# Interface swaps in an antibody Fv designed against a DUF3081 protein

The target was a DUF3081 domain-containing protein from Alteromonadales: MKNQLDVSGLLAAFNKISQYGQRTESGYKLDGIEASSDFDGYTVYLSDGVSQLTVFFHNKYQLDTPDNAASERLLNKLTYIQTHEY

The starting binder was an antibody Fv: VH: QVQLVQSGAEVAKPGTSVKLSCKASGYTSPLSGSQWVKQRPGQGLEWIGTILDPYNPKGYAQKFQGKATLTADKSSKTVYMHLSSLASEDSAVYYCARTEIEDDELRDYWGQGTSVTVSS VL: DIVMTQSHLSMSTSLGDPVSITCKASQDVGDKLAWYQQKPGQSPRRLIYSTSERQIGVPDRFTGSGAGTDFTFTISSVQAEDLAVYYCQQTGGRPLTFGGGTKLEIK

Predicted starting complex, target first:
Amino acid sequence: MKNQLDVSGLLAAFNKISQYGQRTESGYKLDGIEASSDFDGYTVYLSDGVSQLTVFFHNKYQLDTPDNAASERLLNKLTYIQTHEY
Amino acid sequence: QVQLVQSGAEVAKPGTSVKLSCKASGYTSPLSGSQWVKQRPGQGLEWIGTILDPYNPKGYAQKFQGKATLTADKSSKTVYMHLSSLASEDSAVYYCARTEIEDDELRDYWGQGTSVTVSS
Amino acid sequence: DIVMTQSHLSMSTSLGDPVSITCKASQDVGDKLAWYQQKPGQSPRRLIYSTSERQIGVPDRFTGSGAGTDFTFTISSVQAEDLAVYYCQQTGGRPLTFGGGTKLEIK
Repeated sequence: MKNQLDVSGLLAAFNKISQYGQRTESGYKLDGIEASSDFDGYTVYLSDGVSQLTVFFHNKYQLDTPDNAASERLLNKLTYIQTHEY
Repeated sequence: QVQLVQSGAEVAKPGTSVKLSCKASGYTSPLSGSQWVKQRPGQGLEWIGTILDPYNPKGYAQKFQGKATLTADKSSKTVYMHLSSLASEDSAVYYCARTEIEDDELRDYWGQGTSVTVSS
Repeated sequence: DIVMTQSHLSMSTSLGDPVSITCKASQDVGDKLAWYQQKPGQSPRRLIYSTSERQIGVPDRFTGSGAGTDFTFTISSVQAEDLAVYYCQQTGGRPLTFGGGTKLEIK
């Protein structure tokens, strides 16, 4: 999949990880993706350990990633989680 | 939709303690937090602290260190605030509030408040 | 602690007029600022988060602006139901401090 998720898709993946994932020290983890949130109530994080998406609302996000291949791995996994039935 | 229902009013003597509760109905994300806010009669809002479900609290205002203790019971979707060594300045309304992510929007939920009156 | 200062304890306005309420932080909080409305006898309600983002269901007449240390909340045309106390809260640093509040009154 070449297209990036829109913010509503990213939040859908976040909600699935929080609902079906296993608890970690900082949040929940599902299929290699860890979801966590900031204490401020406005900011959520999605990470595969190599790349991190920081999600702000109203179609805003920030992707911290070392290269395009790493970013594609994270986004592909998020698309998988978004669509997979658990 | 989430609804927050707080425990009933408390009348207590100085030097005693009280435990307030805030119960959520409906689905709540385990990554959402519950903030607690104090308001004395005729005064402004004071942030007490926040507890992340299901984690222990990570943030108290310094003024409330040792005064307030936040805990959570995941199975009942209830958070608690314990106030120790009650004094007249602890007489206030105490609110709990949560932010939830629903349909890619932030939603803000507040309990109705619990009045605590400390009287000798 | 980051001190949040609302310079006016109260402000008077006429129905239909604009009003602006200011909030100043003692340290840079980025865009991590929220505005709350509290009507008499009611729980607070968040209207604005992240400086300028309206909560769902909040009318367009409510806006927020600013950055860093200086923030403004504006009601473009005051309605009767807007008479309340308005609080800012910063969430850029712990503890998550509130401003002292500004009561909106009608002339």

The site combined a helical face bearing Leu11, Phe14 and Ser18, strands bearing Tyr28, Val44, Phe57 and Lys60, and several loops. One loop, from Asp38 to Thr43, placed the aromatic rings of Phe39 and Tyr42 beside the acidic Asp38 and Asp40, while others presented Arg23 and His58.

Binder residues are prefixed HC (heavy chain) or LC (light chain) and numbered sequentially along each chain; residues without a prefix belong to the target. Each mutant was built from, and compared with, the best design so far, called the reference. All structures and outcomes came from computation, and none from measurement.

## HC Tyr27Asp and LC Ala34Thr

For HC Tyr27Asp with LC Ala34Thr, the computed verdict was neutral, and the starting design remained the reference. In CDR-H1, HC Tyr27 had only grazed Ser18, and the aspartate made no lasting contact. The new threonine in CDR-L1 just reached Tyr42. Both positions appeared peripheral.

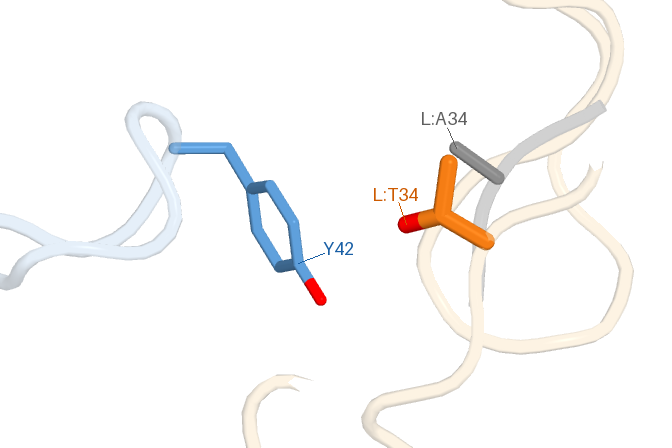
LC Ala34Thr is shown with the old side chain in gray, the new one in orange and target Tyr42 in blue. The close-ups each come from a single predicted structure, whose polar contacts are dashed; the text counts only contacts that most of the models share.

## HC Pro30Met, HC Ile101Thr and LC Tyr49Glu

Predicted affinity after HC Pro30Met, HC Ile101Thr and LC Tyr49Glu stood below that of the reference. HC Pro30 had rested against Ser18 and Tyr28, HC Ile101 of CDR-H3 against Phe57, and the framework residue LC Tyr49 against Tyr42. The mutant could not be placed reliably. Polar replacements may have suited these aromatic surfaces poorly, although no single swap could be blamed.

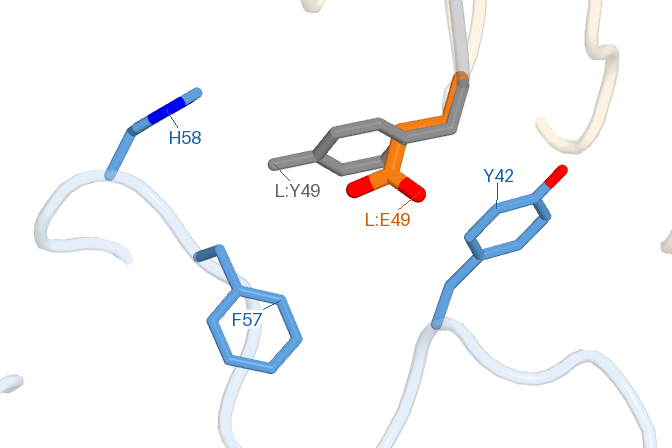
LC Tyr49Glu is laid onto the earlier pose beside Tyr42, Phe57 and His58.

## HC Leu31Arg and LC Glu53Asn

When introduced together, HC Leu31Arg and LC Glu53Asn impaired predicted binding. HC Leu31 had nestled among Phe14, Ser18, Tyr28 and Ala35, a largely nonpolar setting for a charged replacement. LC Glu53, in CDR-L2, had hydrogen-bonded to His58 and formed a salt bridge with Lys60, which a neutral asparagine could not reproduce. No dependable pose emerged, and either swap might have been responsible.

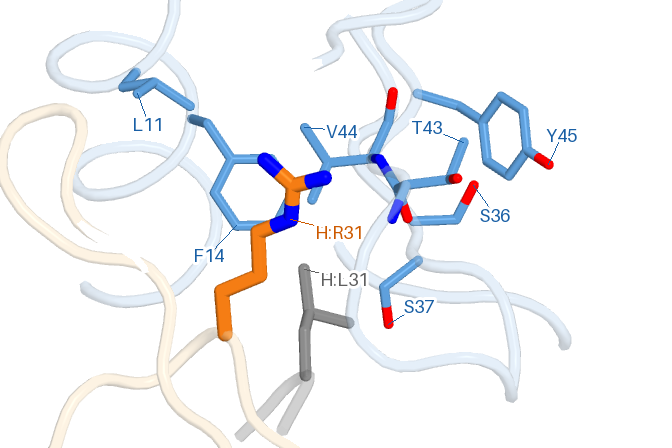
HC Leu31Arg is laid onto the earlier pose near Leu11, Phe14, Ser36 and Val44.

## HC Leu106Ile and LC Thr91Glu

With HC Leu106Ile and LC Thr91Glu included, the binder was expected to track the reference closely. The isoleucine preserved CDR-H3 packing against Tyr42 and Phe57. In CDR-L3, the glutamate stayed against Asp40 and added a hydrogen bond to Tyr42, a benefit perhaps offset by the pairing of like charges. Neither swap was kept.

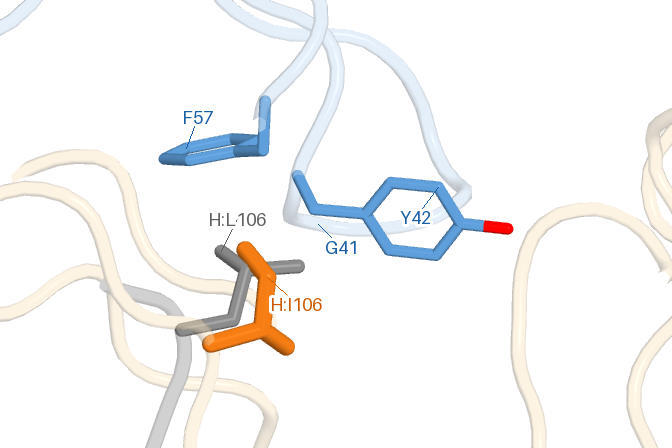
HC Leu106Ile is shown with Gly41, Tyr42 and Phe57.

## HC Leu52Ile and HC Ile101Met

The mutant carrying HC Leu52Ile and HC Ile101Met was predicted to bind on a par with the reference. Isoleucine maintained the CDR-H2 contact with Phe39, while methionine kept Phe57 and also reached Val44. Both positions seemed to tolerate another hydrophobic shape, but the reference stayed unchanged.

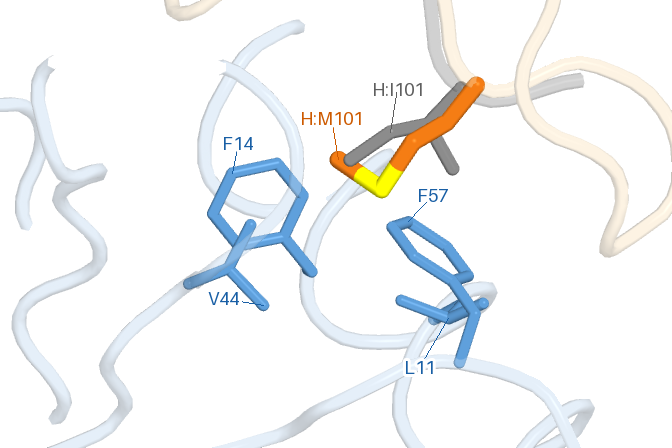
HC Ile101Met is shown with Leu11, Phe14, Val44 and Phe57.

## HC Leu31Arg and HC Leu52Ile

For HC Leu31Arg with HC Leu52Ile, the computed verdict was a loss. The leucines had engaged the Phe14 patch and Phe39 respectively, and the mutant had no trustworthy pose. Because HC Leu52Ile had been tolerated in the preceding mutant, the arginine was the likelier cause.

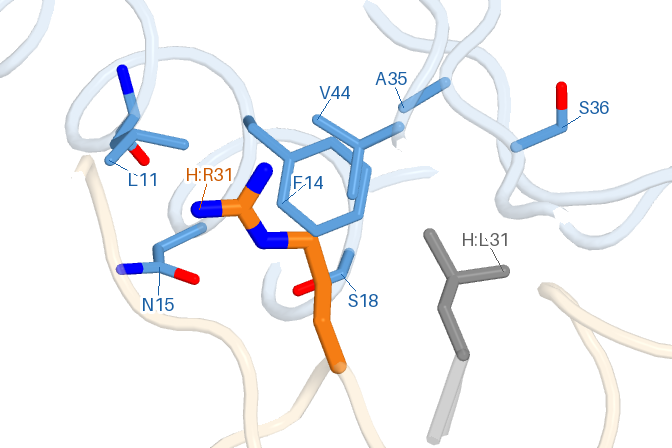
HC Leu31Arg is laid onto the earlier pose near Phe14, Asn15, Ser18 and Ala35.

## HC Tyr55Asn and LC Arg94Ile

Modelled affinity after HC Tyr55Asn and LC Arg94Ile stood level with that of the reference, which was retained. HC Tyr55 had leaned on Arg23, whereas asparagine touched Glu25 and hydrogen-bonded to the Thr24 backbone. In CDR-L3, isoleucine met Phe39 as arginine had, suggesting that this contact needed no charge.

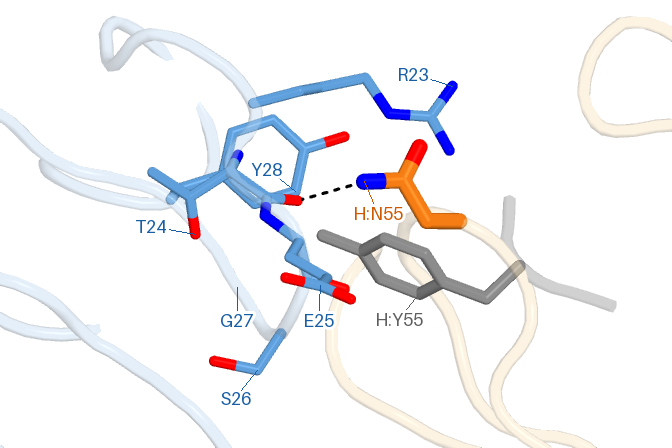
HC Tyr55Asn is shown with the target segment from Arg23 to Tyr28.

## HC Pro54Trp and LC Thr91Ser

When introduced into the binder, HC Pro54Trp and LC Thr91Ser improved predicted binding, and this mutant became the reference. Neither proline nor tryptophan at HC position 54 held a steady target contact. The serine kept the threonine's packing against Asp40 and added hydrogen bonds to Asp40 and Tyr42. Elsewhere, LC Arg46 bonded to the Asp40 backbone and LC Arg94 paired with Asp38. Removing a methyl group may have let the acidic loop settle against the light chain, although an indirect effect of the tryptophan could not be excluded.

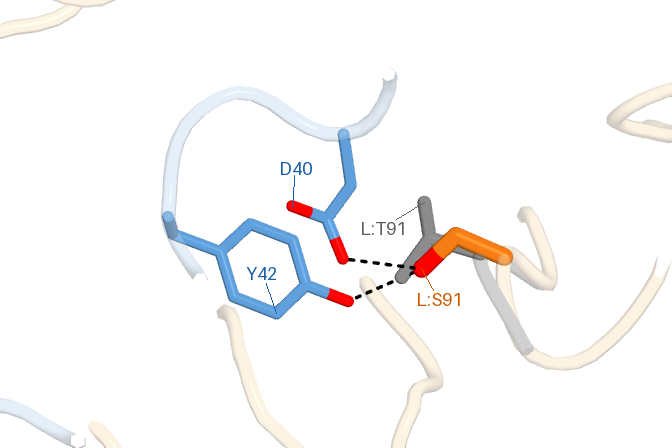
LC Thr91Ser is shown with Asp40 and Tyr42, with the old binder laid onto the new pose.

## HC Leu31Arg, HC Tyr55Val and HC Leu106Pro

With HC Leu31Arg, HC Tyr55Val and HC Leu106Pro present, the binder was expected to roughly match the reference, and the swaps were not kept. The pose shifted: arginine left the leucine's patch for Leu11 and the backbone of Gly41 and Tyr42, while valine exchanged the tyrosine's Arg23 contact for Phe14, Ser36 and Ser37. Proline still met Tyr42 and Phe57, but some packing on Phe39 disappeared. Arginine was perhaps tolerated here because another nonpolar residue now covered Phe14.

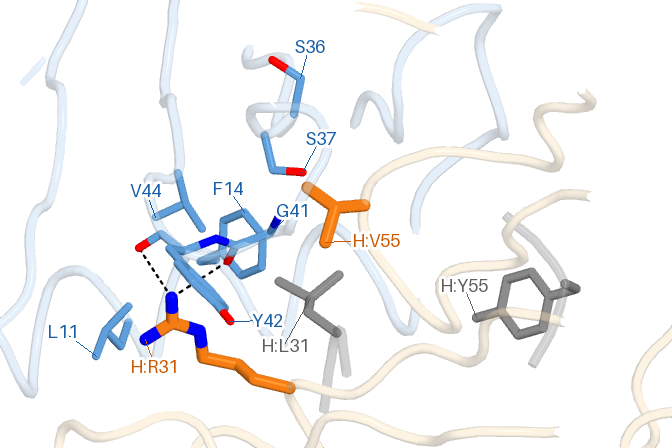
HC Leu31Arg and HC Tyr55Val are shown with Leu11, Phe14, Gly41 and Tyr42, with the old binder laid onto the new pose.

## HC Thr99Trp and LC Lys32Arg

The mutant carrying HC Thr99Trp and LC Lys32Arg was predicted to bind more tightly and became the reference. In CDR-H3, threonine had touched Gly41, whereas tryptophan covered Asp40 as well and hydrogen-bonded to the Phe39 backbone. In CDR-L1, arginine kept the lysine's salt bridges to Asp38 and Asp40 and its bond to Thr43, lost the bond to Tyr45, and gained packing against Asp38 and Tyr42. Broad, flat side chains plausibly fitted this loop better, though their contributions were not separated. The gain came even as HC Leu31 lost contact with Tyr28, Ala35 and Ser37.

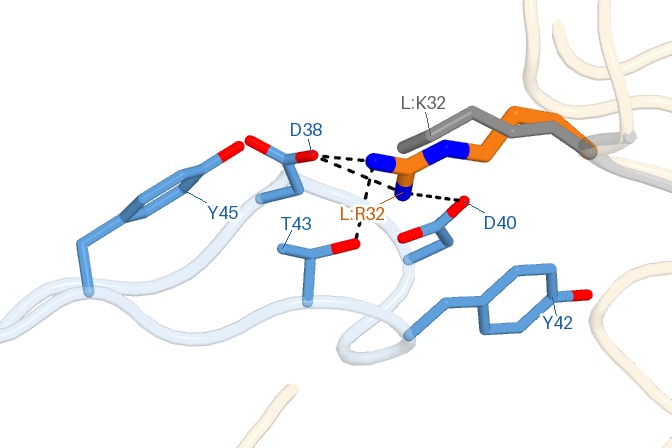
LC Lys32Arg is shown with Asp38, Asp40, Tyr42, Thr43 and Tyr45, with the old binder laid onto the new pose.

## HC Leu31Thr and HC Leu52Tyr

For HC Leu31Thr with HC Leu52Tyr, the predicted verdict was a loss. Threonine retained Phe14 and added a hydrogen bond to Asn15. Tyrosine gave up the leucine's contact with Phe39 for Ser37 and the Asp38 backbone, and HC Trp99 lost its bond to the Phe39 backbone. The new polar contacts apparently did not make up for poorer nonpolar packing.

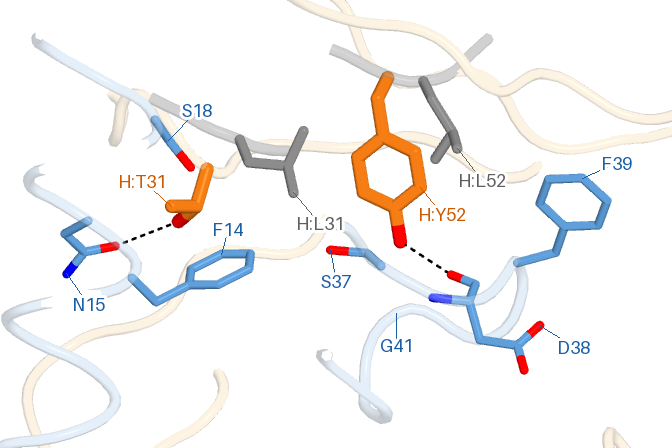
HC Leu52Tyr and HC Leu31Thr are shown with Phe14, Asn15, Ser37, Asp38 and Phe39.

## HC Pro30Tyr and LC Arg32Tyr

Predicted affinity after HC Pro30Tyr and LC Arg32Tyr stood far below that of the reference. HC Pro30 had lain against Ser18 and Gln19, and LC Arg32 had paired with Asp38 and Asp40. The mutant's placement was uncertain, but tyrosine could not have supplied those salt bridges. Added bulk against the helix may also have contributed.

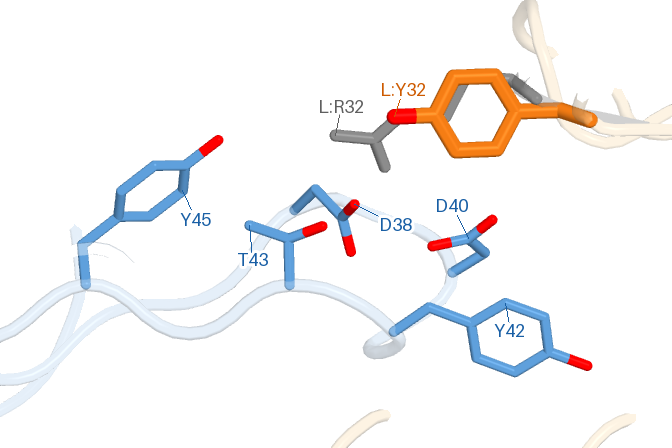
LC Arg32Tyr is shown with Asp38, Asp40, Tyr42, Thr43 and Tyr45.

## HC Glu105Asp and LC Tyr49Arg

When introduced together, HC Glu105Asp and LC Tyr49Arg severely impaired modelled binding. HC Glu105 in CDR-H3 had hydrogen-bonded to His58, which the shorter aspartate only brushed. LC Tyr49 had lain against Tyr42 and Phe57, and arginine retained only Tyr42. HC Asp104 also lost packing against Leu11 and His58, so the pair probably loosened the same region from both chains.

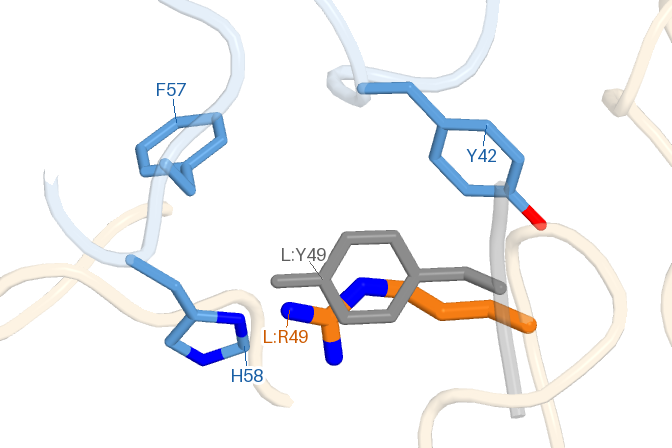
LC Tyr49Arg is shown with Tyr42, Phe57 and His58.

## HC Leu52Lys, HC Tyr55Lys and HC Pro57Lys

With HC Leu52Lys, HC Tyr55Lys and HC Pro57Lys included, the binder was expected to outbind the reference, and it took that role. HC Lys52 preserved the Phe39 contact, extended along Ser37 and Asp38, and hydrogen-bonded to both the side chain and backbone of Ser37. HC Lys57 reached Phe39, where proline had made no steady contact, while HC Lys55 only skimmed the tyrosine's former partner, Arg23. Lysine's hydrocarbon stem and charged tip probably suited a loop that was both aromatic and acidic, although no swap was tested alone.

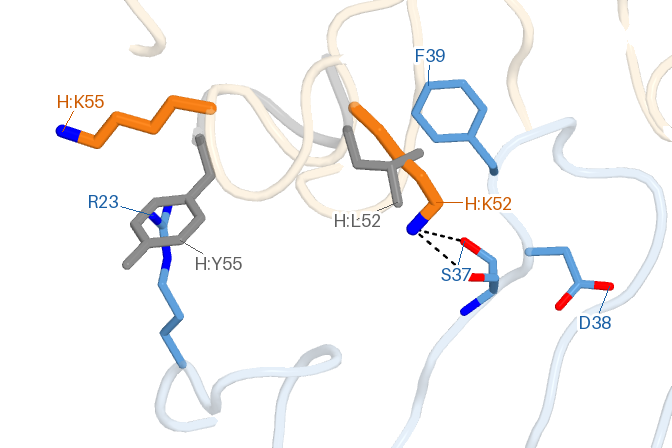
HC Leu52Lys and HC Tyr55Lys are shown with Arg23, Ser37, Asp38 and Phe39.

## LC Glu53His and LC Ser91Tyr

The mutant carrying LC Glu53His and LC Ser91Tyr was predicted to bind far more loosely than the reference. Histidine touched His58 but lacked the glutamate's hydrogen bond to it and its salt bridge with Lys60. Tyrosine lay against Tyr42 and gave up the serine's bond to Asp40. Both swaps exchanged directed polar interactions for simple packing, which probably accounted for the loss.

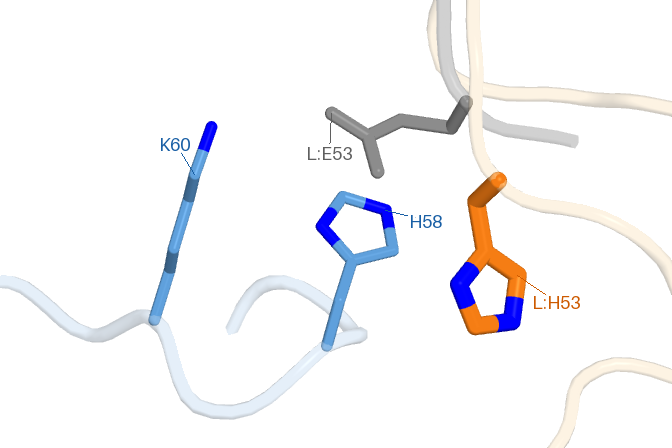
LC Glu53His is shown with His58 and Lys60.

## HC Leu31Val, HC Asp103Leu and HC Leu106Phe

For HC Leu31Val, HC Asp103Leu and HC Leu106Phe, the computed verdict was a loss. The shorter valine kept Phe14 but no longer reached Ser18, Tyr28 or Ala35. HC Asp103 had scarcely met Leu11, and its replacement bonded through its backbone to Asn15. Phenylalanine kept the same partners as HC Leu106, namely Gly41, Tyr42 and Phe57. Reduced packing at HC position 31 was the most evident explanation, though not an isolated one.

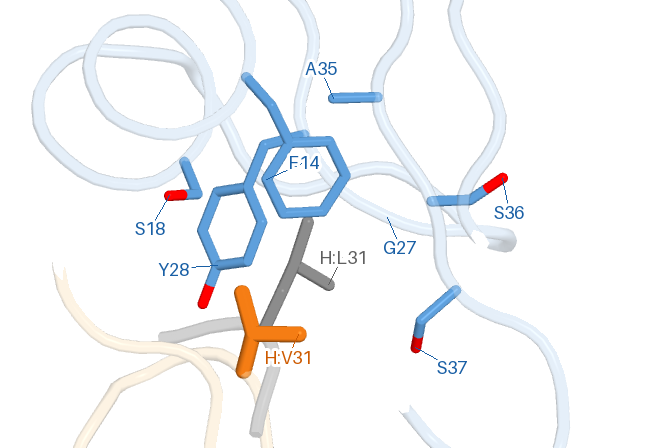
HC Leu31Val is shown with Phe14, Ser18, Tyr28 and Ala35.

## HC Asp103Ser and HC Leu106Val

Predicted affinity after HC Asp103Ser and HC Leu106Val stood below that of the reference. Serine, like aspartate, made only glancing contact with Leu11. Valine held Phe57 but lost Gly41 and Tyr42, and a backbone hydrogen bond between HC Asp104 and His58 disappeared. The valine seemed unable to span the aromatic pair.

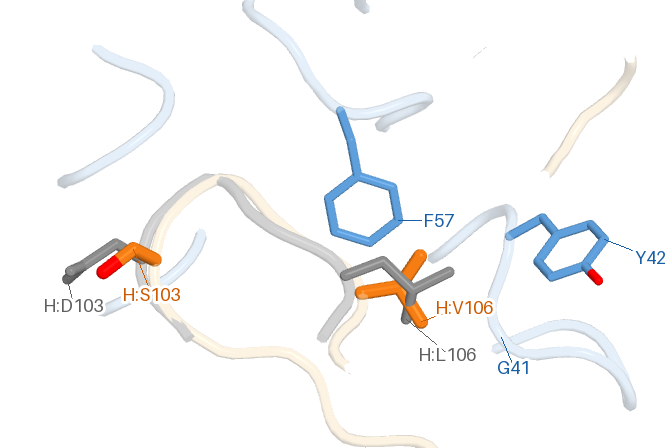
HC Leu106Val and HC Asp103Ser are shown with Gly41, Tyr42 and Phe57.

## The resulting design and the target's preferences

The best design carried HC Leu52Lys, HC Pro54Trp, HC Tyr55Lys, HC Pro57Lys, HC Thr99Trp, LC Lys32Arg and LC Thr91Ser. It was predicted to bind far better than the start, with a confidently modelled interface.

Its sequence was: VH: QVQLVQSGAEVAKPGTSVKLSCKASGYTSPLSGSQWVKQRPGQGLEWIGTIKDWKNKKGYAQKFQGKATLTADKSSKTVYMHLSSLASEDSAVYYCARWEIEDDELRDYWGQGTSVTVSS VL: DIVMTQSHLSMSTSLGDPVSITCKASQDVGDRLAWYQQKPGQSPRRLIYSTSERQIGVPDRFTGSGAGTDFTFTISSVQAEDLAVYYCQQSGGRPLTFGGGTKLEIK

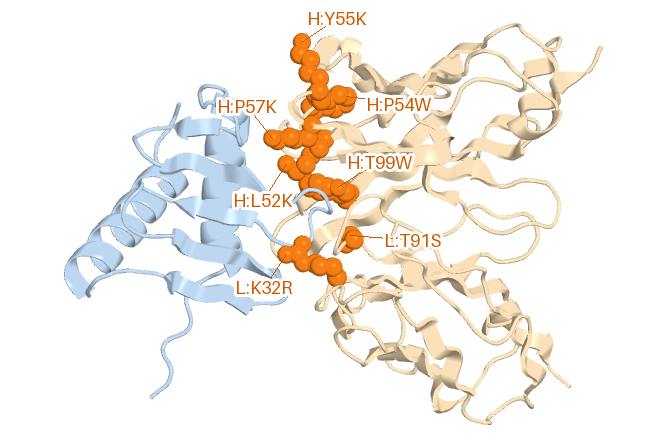
The final complex is shown with the target in pale blue, the binder in pale orange and side chains differing from the start as orange spheres.

The predictions chiefly favored close engagement of the loop from Asp38 to Thr43, where every improved mutant added contacts. They favored a cation, best represented by arginine, at LC position 32, a small hydrogen-bonding residue at LC position 91, tryptophan at HC position 99, and lysines at HC positions 52 and 57 beside Phe39.

Around that loop, the favored design retained HC Pro30 and HC Leu31 against the helix and Tyr28, a hydrophobic residue at HC position 101, and the aromatic LC Tyr49. HC position 106 appeared to need a nonpolar side chain touching both Tyr42 and Phe57, as leucine, isoleucine and proline did. Glutamates at HC position 105 and LC position 53 supplied the reach for His58 and, in the latter case, the charge for Lys60.

Since swaps always came in groups, the cautions remained inferences. The predictions disfavored removing the salt bridges, shortening HC Leu31 or HC Glu105, placing a charge at LC position 49, and putting tyrosine at HC position 52 or LC position 91. Arginine at HC position 31 was tolerated only in a shifted pose, and even there it brought no predicted advantage.